The target was the LtfC/p132/Gp6 beta-sandwich domain-containing protein, possibly represented here by a single domain.

Target sequence: MSVYVSNLIINTGATFSQSFDLLESDSTSPLNLGGFSVAAQFRKHAGSSSKTDFTTAITDAVNGKISISLTSTQTAAISKPGRYVYDVVIDNGSSVKTRVIEGSVLVREGVTR

Starting antibody Fv, numbered sequentially along each chain: VH: QVQLVQSGAEVKKPGSSVKVSCKASGGSISDGAVSWVRQAPGQGLEWMGWILPAFRYTNYAQKFQGRVIITADESSNTAYMELNSLKSEDTAVYYCAKPDDPDGSGGNYYTPYYFEIWGQGTMVTVSS VL: DIVLTQTPLSLPVSLGDQASISCRSSQSLLLSSGNTYFHWYLQKPGQSPKLLIYKVSNRASGVPDRFSGSGSGTDFTLKISRVEAEDLGVYFCSQTDDNMRPTFGAGTKLELK

Computed backbone of the complex, before any changes:
């Protein structure tokens, strides 16, 4: 599996949702996620103690489909606009963890209040 | 710990519809999947479908596809199961259930791999 | 759909007996991750089902250590080392497959002789 770079934009006060289709290392076959779990976080820096956890789901395990999201309440609670970093990690259920997606998160301040 | 409280018993005529509610307390309905399972009198458990409320994504058992609608409303912290075109064989106790995260893994908490938290059940009787 | 066949359907016991319940699946429950999402539930009369054992052998919170689960592939077993009155009821096996669709066994009624 290759680590994909995907940069996200989160608007505070708005719902955020993003889906991903994960592929096997051959880049032609879906990664079967049956029995896996998924986690994703963003932080100001990789070493920061402060984090925001995405809500994650495997929406179609056989076809490698996952989703990450934040509610409008969660995005409104992000205290500082600006650039963050994130990744998405899958776990095969036996503590074999694989980073499958990484990138930046640009948090933009909402105007409507 | 999250608790699930369901709406009261219903008596329905064949051909009508029923909508059962499942209200979460002590946590958000959107934290993890909500599954619906029914049990006809004296019989076993039958899975009907689930919703991932955070994504509004549903999966229905083939037997119920086209007759069941599962929804969730974050503002009322409540999930709903609507079953249409009722028949006498739909007489059953209807349960809502949610996973909990006993491993602390996060991902398993949001996917419907098992059912740790159950509502009290709602009896739906379909008779003329 | 994956069919789960429980045996026996009725298990009369005396208090203090060891009890053993089998569940056999129509196909292997080993998922792509290497995990097996196979579970046991107990339903006492007039109550909702309660999770007893998850992922083959893990006891749910508050479940006494006299309950143990084992198995792999297609064959699974629940054992109760010393049956107590509170253990009486109907035991259901359950699985969730790669498509995240659960099925249940027909149940085994544990009852006094």
């Amino acid at each position: 599996m290759s680590v994909y770079v995907s940069n996200l934009i989160i608007n505070t006060g708005a719902t955020f949702s993003q889906s991903f289709d994960l592929l096997e290392s051959d880049s032609t076959s879906p990664l079967n996620l049956g029995g896996f779990s998924v986690a994703a976080q963003f932080r100001k820096h990789a070493g920061s103690s402060s984090k925001t956890d995405f809500t994650t789901a495997i929406t179609d395990a056989v076809n490698g489909k996952i989703s990450i999201s934040l509610t409008s309440t969660q995005t409104a609670a992000i205290s500082k606009p600006g650039r963050y970093v994130y990744d998405v990690v899958i776990d095969n259920g036996s503590s074999v963890k694989t980073r499958v997606i990484e990138g930046s998160v640009l948090v933009r301040e909402g105007v409507t209040r | 710990q999250v608790q699930l409280v369901q709406s009261g018993a219903e008596v329905k005529k064949p051909g009508s519809s029923v909508k059962v509610s499942c209200k979460a307390s002590g946590g958000s309905i959107s934290d993890g999947a909500v599954s619906w399972v029914r049990q006809a009198p004296g019989q076993g458990l039958e899975w009907m479908g689930w919703i991932l409320p955070a994504f509004r994504y549903t999966n229905y058992a083939q037997k119920f596809q086209g007759r069941v609608i599962i929804t969730a409303d974050e503002s009322s912290n409540t999930a709903y199961m609507e079953l249409n075109s009722l028949k006498s064989e739909d007489t059953a106790v209807y349960y809502c259930a949610k996973p909990d995260d006993p491993d602390g893994s996060g991902g398993n908490y949001y996917t419907p791999y098992y059912f740790e938290i159950w509502g009290q059940g709602t009896m739906v009787t379909v008779s003329s | 759909d994956i069919v789960l066949t429980q045996t026996p359907l009725s298990l009369p016991v005396s208090l203090g007996d060891q009890a053993s319940i089998s569940c056999r699946s129509s196909q292997s429950l080993l998922l792509s991750s290497g995990n097996t999402y196979f579970h046991w539930y107990l339903q006492k009369p007039g109550q909702s089902p309660k999770l007893l054992i998850y992922k083959v052998s893990n006891r749910a919170s508050g479940v006494p250590d006299r309950f143990s689960g084992s198995g792999s592939g297609t064959d699974f077993t629940l054992k109760i080392s010393r049956v107590e009155a509170e253990d009486l009821g109907v035991y259901f096996c359950s699985q969730t497959d790669d498509n995240m669709r659960p099925t249940f066994g027909a149940g085994t009624k544990l009852e006094l002789k």

All structures and binding outcomes described here were computed, and none was measured.

## Mutant 1: H:F55S

H:F55S greatly reduced predicted binding relative to the starting design, which served as the reference (H: and L: mark heavy- and light-chain residues; target residues have no prefix). In CDR-H2, H:F55 had lain across the target strand residues T55–A57 and S67–S69. With serine, the complex could not be modelled reliably, suggesting that so small a side chain could not replace the ring's broad contact.

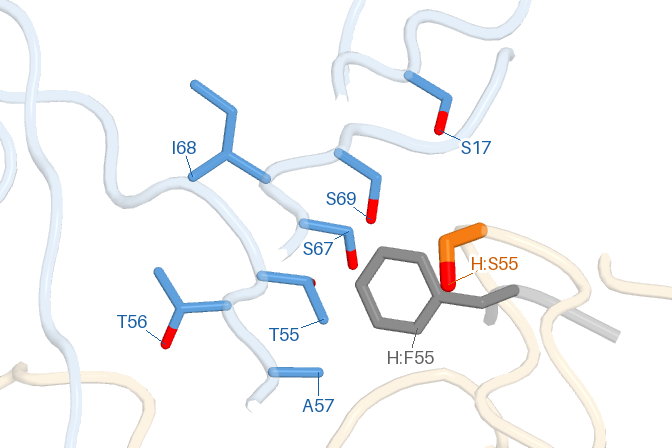
H:F55S is shown beside T55–A57 and S67–S69, with the old side chain gray, the new one orange and target residues blue. These views use one predicted model apiece and draw its polar contacts as dashes; the text goes by what most predictions agree on, which may be fewer bonds.

## Mutant 2: L:S33G and L:D98N

Predicted affinity decreased sharply with L:S33G and L:D98N. In CDR-L1, L:S33 had hydrogen-bonded to the G34 backbone and rested against G35, F36 and N92, while L:D98 in CDR-L3 had bonded to N32 and touched G34. The mutant had no dependable binding mode. Losing the hydroxyl, the negative charge or both could have been responsible.

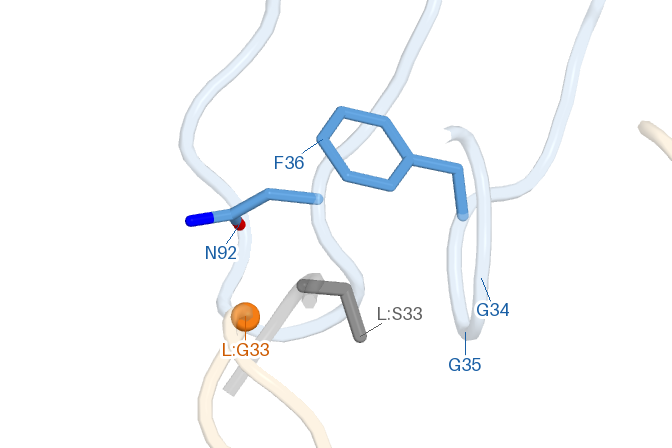
L:S33G is shown with G34, G35, F36 and N92.

## Mutant 3: H:L52V and L:N35R

Combining H:L52V with L:N35R reduced predicted binding severely. H:L52 in CDR-H2 had only grazed A57–T59, whereas L:N35 in CDR-L1 had hydrogen-bonded to the N92 backbone and lain against G93. The mutant's placement was uncertain. A long, charged arginine may have fitted poorly beside this target loop, although its effect was not separated from that of the valine.

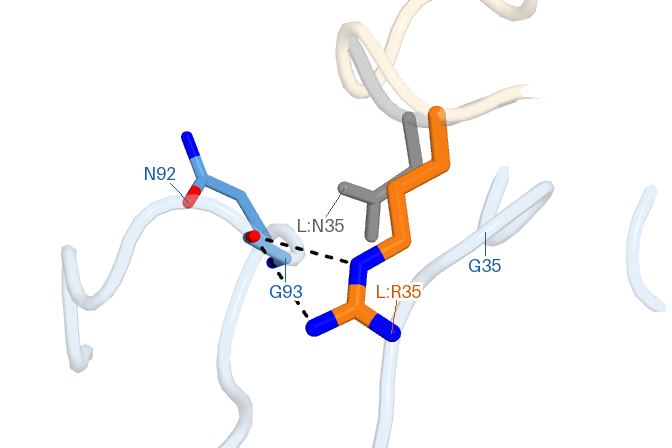
L:N35R is shown near G35, N92 and G93.

## Mutant 4: L:D98Q and L:M100E

The CDR-L3 pair L:D98Q and L:M100E also caused a large decrease in predicted affinity. The aspartate had bonded to N32, and the methionine had packed against I58 and T59. No trustworthy complex emerged. Placing a carboxylate beside the nonpolar I58 was plausibly costly, but so was lengthening and neutralizing the partner of N32.

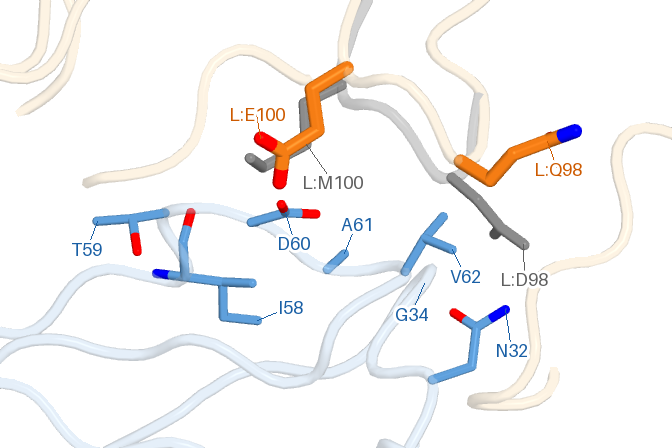
L:D98Q and L:M100E, overlaid on the earlier design's pose, are shown with N32, G34 and I58–V62.

## Mutant 5: L:M100A

L:M100A reduced predicted binding. Alanine lacks the reach with which methionine had covered I58 and T59, and the mutant's orientation on the target remained unresolved. Together with the glutamate-containing mutant, this suggested a need for a long, nonpolar side chain here.

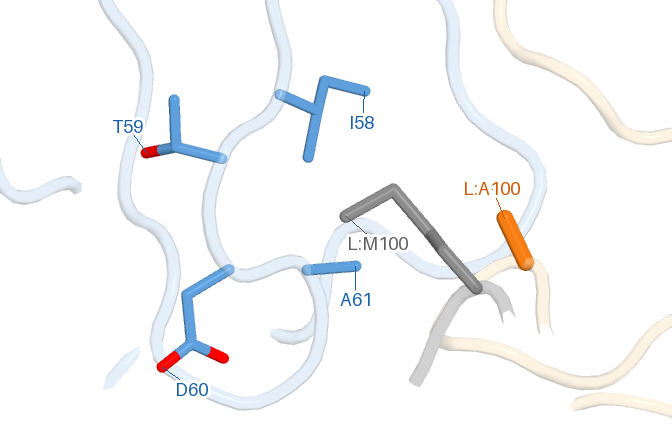
L:M100A is shown beside I58, T59, D60 and A61.

## Mutant 6: H:Y57Q and L:N35S

With H:Y57Q and L:N35S, predicted binding improved, and the mutant became the reference. In CDR-H2, glutamine preserved both the tyrosine's packing on T59 and its hydrogen bond to that residue's backbone, so the ring appeared dispensable. Serine kept the bond to the N92 backbone but gave up contact with G93. These contacts did not explain the gain, which could not be assigned to either mutation.

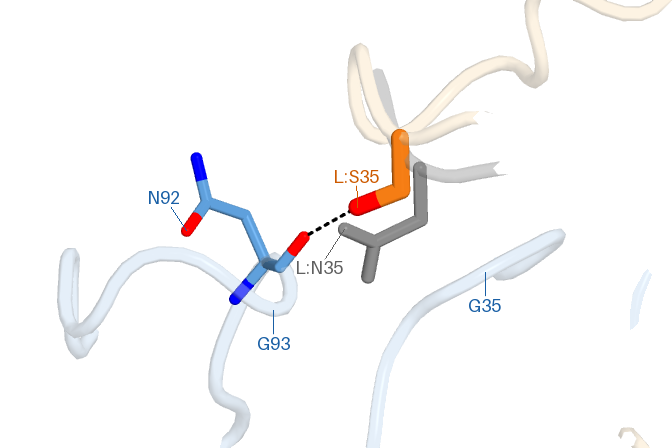
L:N35S is shown with G35, N92 and G93.

## Mutant 7: L:Y37L

Predicted affinity increased with L:Y37L, which was carried forward. This CDR-L1 tyrosine had packed on G35 and hydrogen-bonded to its backbone, whereas leucine scarcely reached it. L:D98 gained contact with V62, while H:L52 lost its packing on T59 and L:S32 lost its bond and packing with N32. Since the gain came despite these losses, removing the ring may have let the glycine-containing target loop settle more comfortably.

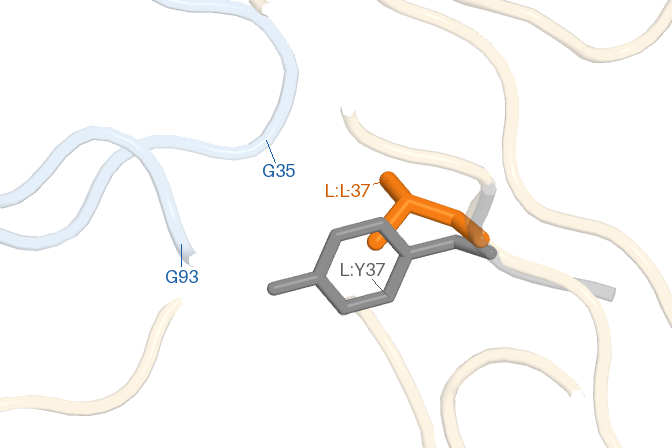
L:Y37L is shown near G35 and G93.

## Mutant 8: H:F55Y

H:F55Y decreased predicted affinity. Tyrosine formed hydrogen bonds to S69 and to the backbones of T55 and S67, but no longer packed on T55, T56 or I68, and H:L52 lost contact with A57. Accommodating the hydroxyl probably shifted the ring, and the polar contacts apparently did not make up for its narrower coverage of the strands.

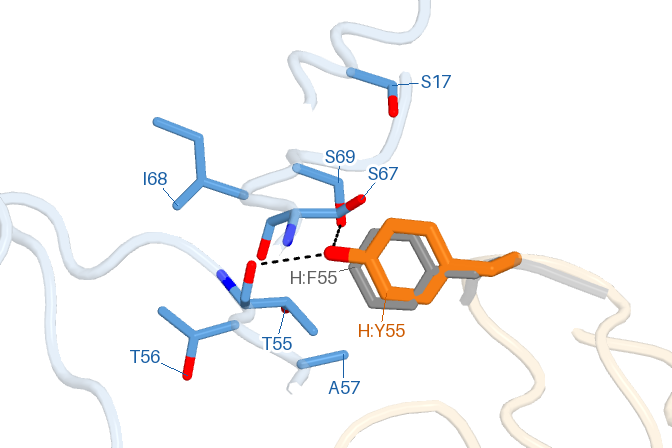
H:F55Y is shown against T55–A57 and S67–S69.

## Mutant 9: H:S30T

Predicted binding was essentially unchanged by H:S30T, and the mutation was not retained. Serine and threonine alike only brushed T55 from CDR-H1, so the added methyl group had little to engage. Elsewhere, the hydrogen bond between L:D98 and N32 disappeared without evident cost.

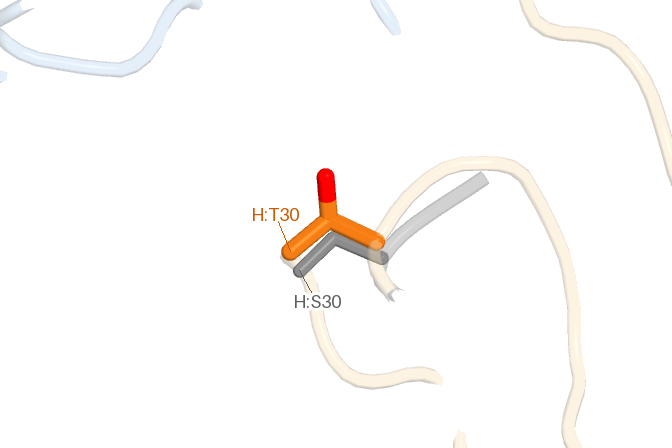
H:S30T is shown with no target residue near enough to be drawn.

## Mutant 10: H:T111N and L:S35Q

H:T111N and L:S35Q together improved predicted binding, giving a new reference. In CDR-H3, asparagine kept the threonine's packing on I58 and added a hydrogen bond to its backbone. Glutamine retained the bond to the N92 backbone, added one to S94, and reached G35 and G93.

Nearby, H:N108 bonded to T56, H:Y110 packed on T55, and H:L52 exchanged A57 for T59. Amides suit exposed backbone because they can both donate and accept hydrogen bonds, but the contribution of each mutation was not isolated.

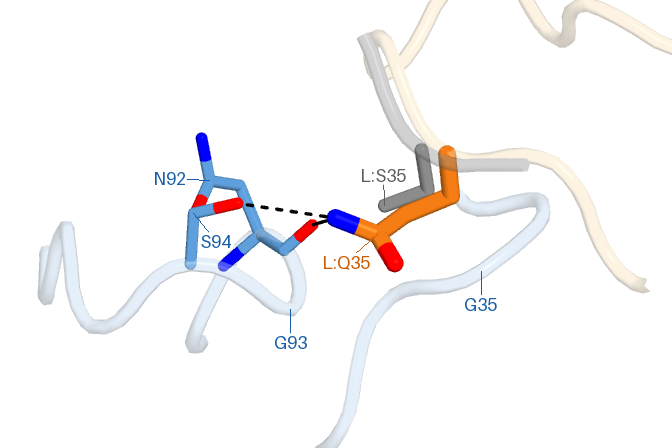
L:S35Q is shown with G35, N92, G93 and S94.

## Mutant 11: H:Y113R

A steep decrease in predicted affinity followed H:Y113R. This CDR-H3 tyrosine had packed on G35 and F36 and hydrogen-bonded to the backbone of each, whereas arginine made only glancing contact with S37. H:N108 also lost its bond to T56, although L:S32 re-engaged N32. Glycine leaves the backbone open to a flat ring, which a flexible, charged side chain was probably ill suited to replace.

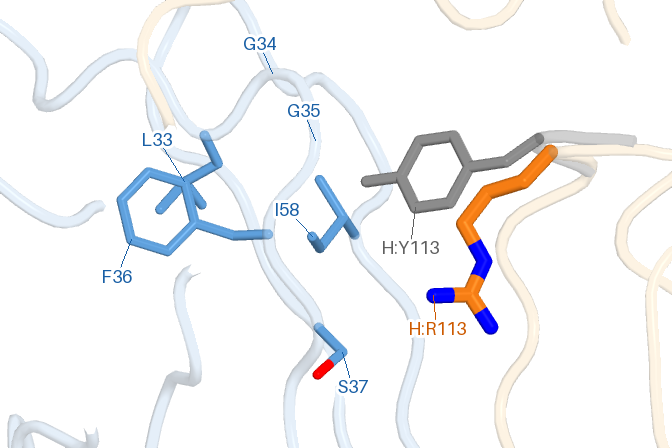
H:Y113R is shown beside L33–S37 and I58 of the target.

## Mutant 12: L:Q35Y

L:Q35Y strongly reduced predicted binding. Tyrosine packed on G35, N92 and G93 and bonded to the G93 backbone, and L:L37 gained contact with G35. However, the glutamine's hydrogen bonds to S94 and the N92 backbone were lost. The N92 bond had been shared by asparagine, serine and glutamine, suggesting that a modestly sized polar residue able to make it suited this site better than a rigid ring.

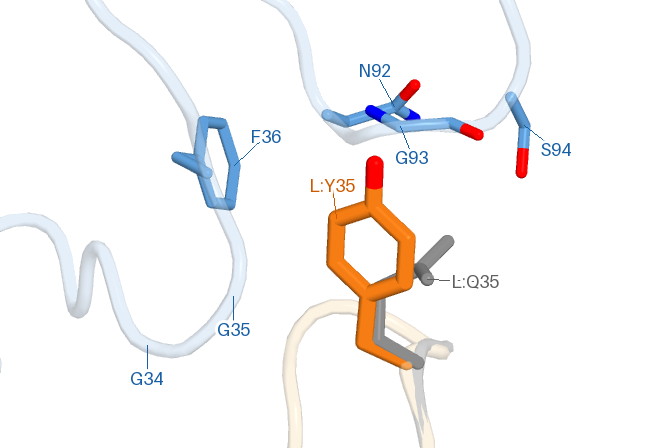
L:Q35Y is shown with G34–F36 and N92–S94.

## Mutant 13: H:F55E and L:N99R

Predicted affinity decreased when H:F55E was combined with L:N99R. Glutamate bonded to S67 and touched A57, T59 and S67, but abandoned T55, T56, I68 and S69. In CDR-L3, arginine packed on V62, which asparagine had hardly reached. H:E74 gained contact with T71 and L:L37 with G35, while H:N108 lost its bond to T56 and H:Y110 its packing on T55. The earlier mutants at H:F55 made loss of the ring a likely cause, though the arginine may have contributed.

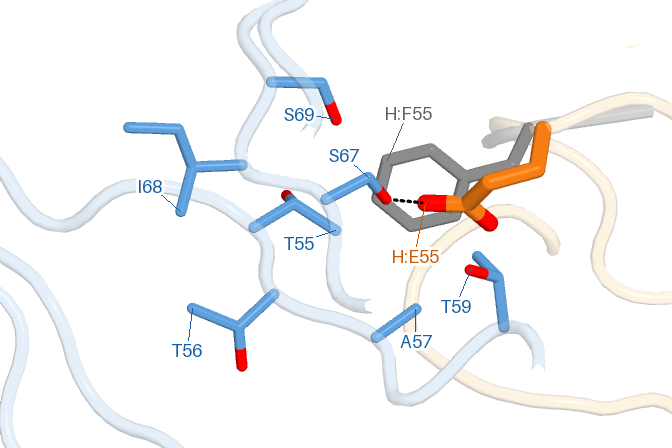
H:F55E is shown with T55–A57, T59 and S67–S69.

## Mutant 14: L:S33N and L:D98S

The pairing of L:S33N with L:D98S markedly reduced predicted binding. Asparagine preserved the serine's contacts with G34 and F36 and added a bond to the N32 backbone. Serine at L:98, however, lost the aspartate's bond to N32 and its packing on V62, barely approaching either.

H:Y113 gained a bond to the backbone of target L33 and L:L37 met G35, but the contacts of H:L52 with T59, H:N108 with T56 and L:Q35 with G35 disappeared. Shortening L:D98 was a plausible cause, although it was not tested alone.

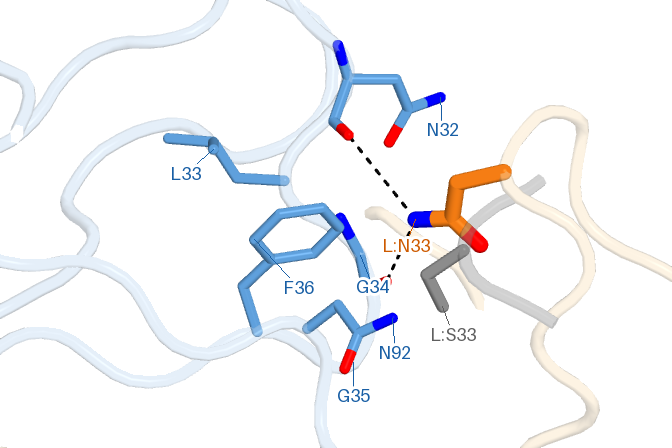
L:S33N is shown beside N32–F36 and N92.

## Mutant 15: L:L37F

L:L37F produced a large decrease in predicted affinity. Phenylalanine packed on G35, which leucine had only skimmed, and L:S32 regained N32. At the same time, L:Q35 lost G35 and H:N108 lost its bond to T56. Both aromatic residues had now fared worse than leucine here, suggesting that a ring crowded the neighbouring contacts; phenylalanine also lacked the hydrogen bond that may have partly compensated in tyrosine.

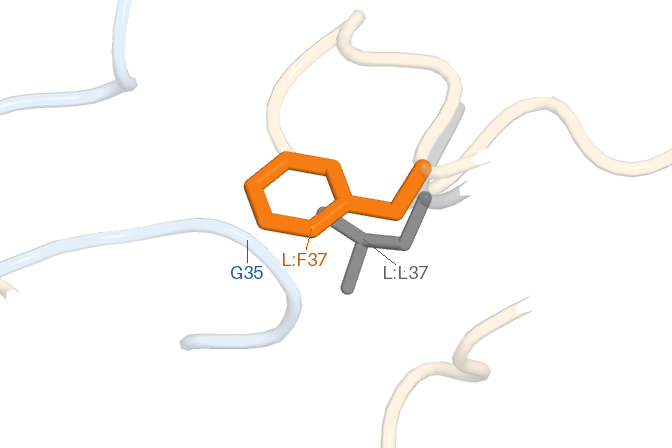
L:L37F is shown next to G35.

## Mutant 16: H:Y113W

H:Y113W increased predicted affinity and was adopted into the reference. Tryptophan kept the hydrogen bond to the F36 backbone and packed over G34 and G35, giving up the bond to G35 and the packing on F36. L:S32 bonded to N32 and L:S33 gained packing on N32 and G34, while L:Q35 lost G93 and S94. The broader indole probably covered the glycine pair better while still supplying a hydrogen-bond donor.

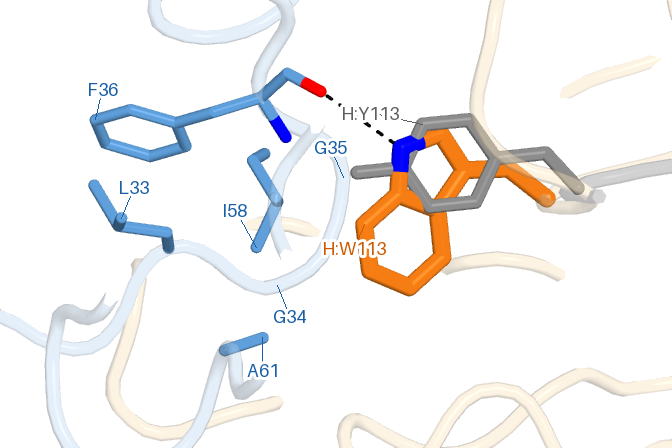
H:Y113W is shown with L33–F36, I58 and A61 of the target.

## Mutant 17: L:S33R

Predicted binding was reduced by L:S33R. Arginine formed a salt bridge with E24 and packed on target L31 and F36, but lost the serine's bond to the G34 backbone and its packing on N32 and G34. L:S32 also lost its bond to N32, and L:Q35 regained S94 while losing G35. The salt bridge apparently did not offset the loss of a close fit against the loop.

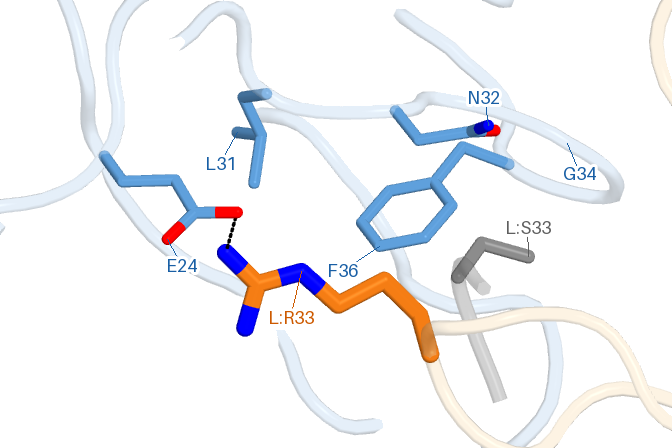
L:S33R is shown with E24, L31, N32, G34 and F36 of the target.

## Final design and target preferences

Mutant 16 was the best design overall. It differed from the start by H:Y57Q, H:T111N, H:Y113W, L:N35Q and L:Y37L. Its predicted binding was greatly improved, and its interface was modelled with confidence.

Final sequence: VH: QVQLVQSGAEVKKPGSSVKVSCKASGGSISDGAVSWVRQAPGQGLEWMGWILPAFRQTNYAQKFQGRVIITADESSNTAYMELNSLKSEDTAVYYCAKPDDPDGSGGNYYNPWYFEIWGQGTMVTVSS VL: DIVLTQTPLSLPVSLGDQASISCRSSQSLLLSSGQTLFHWYLQKPGQSPKLLIYKVSNRASGVPDRFSGSGSGTDFTLKISRVEAEDLGVYFCSQTDDNMRPTFGAGTKLELK

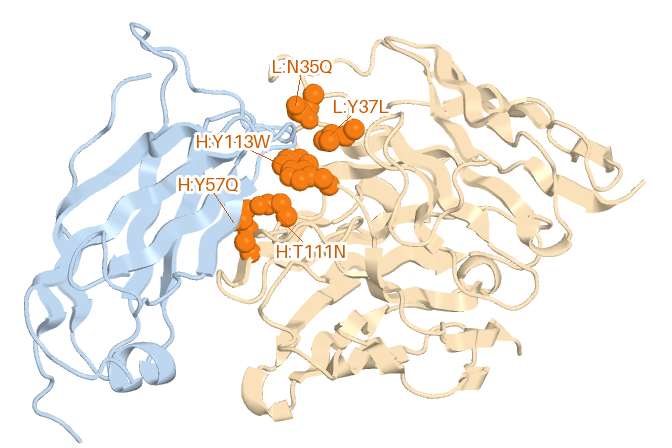
The final complex is shown with the target pale blue, the binder pale orange and the side chains that differ from the start as orange spheres.

On the target's strands, the predictions favored nonpolar coverage: phenylalanine at H:55 across T55–A57 and S67–S69, and methionine at L:100, which had initially packed on I58 and T59. H:Y110 added packing on T55–A57. Around these, neutral amides bonded to the target backbone, with H:Q57 at T59, H:N111 at I58 and H:N108 at V38, although none was tested alone.

At the N32–F36 loop, the predictions favored a broad aromatic donor at H:113, with tryptophan the best tried, and leucine rather than a ring at L:37. A small serine at L:33 and aspartate at L:98 appeared worth keeping, though the evidence for the aspartate came only from paired mutations. Beside the N92–S94 loop, the favored designs had a neutral polar residue at L:35 that bonded to the N92 backbone.

The predictions disfavored polar replacements for H:F55, shortening L:M100, arginine at H:113 or L:33, and aromatic bulk at L:35 or L:37. An added hydrogen bond or salt bridge generally did not improve predicted binding when it displaced close packing or an existing bond to the target's backbone.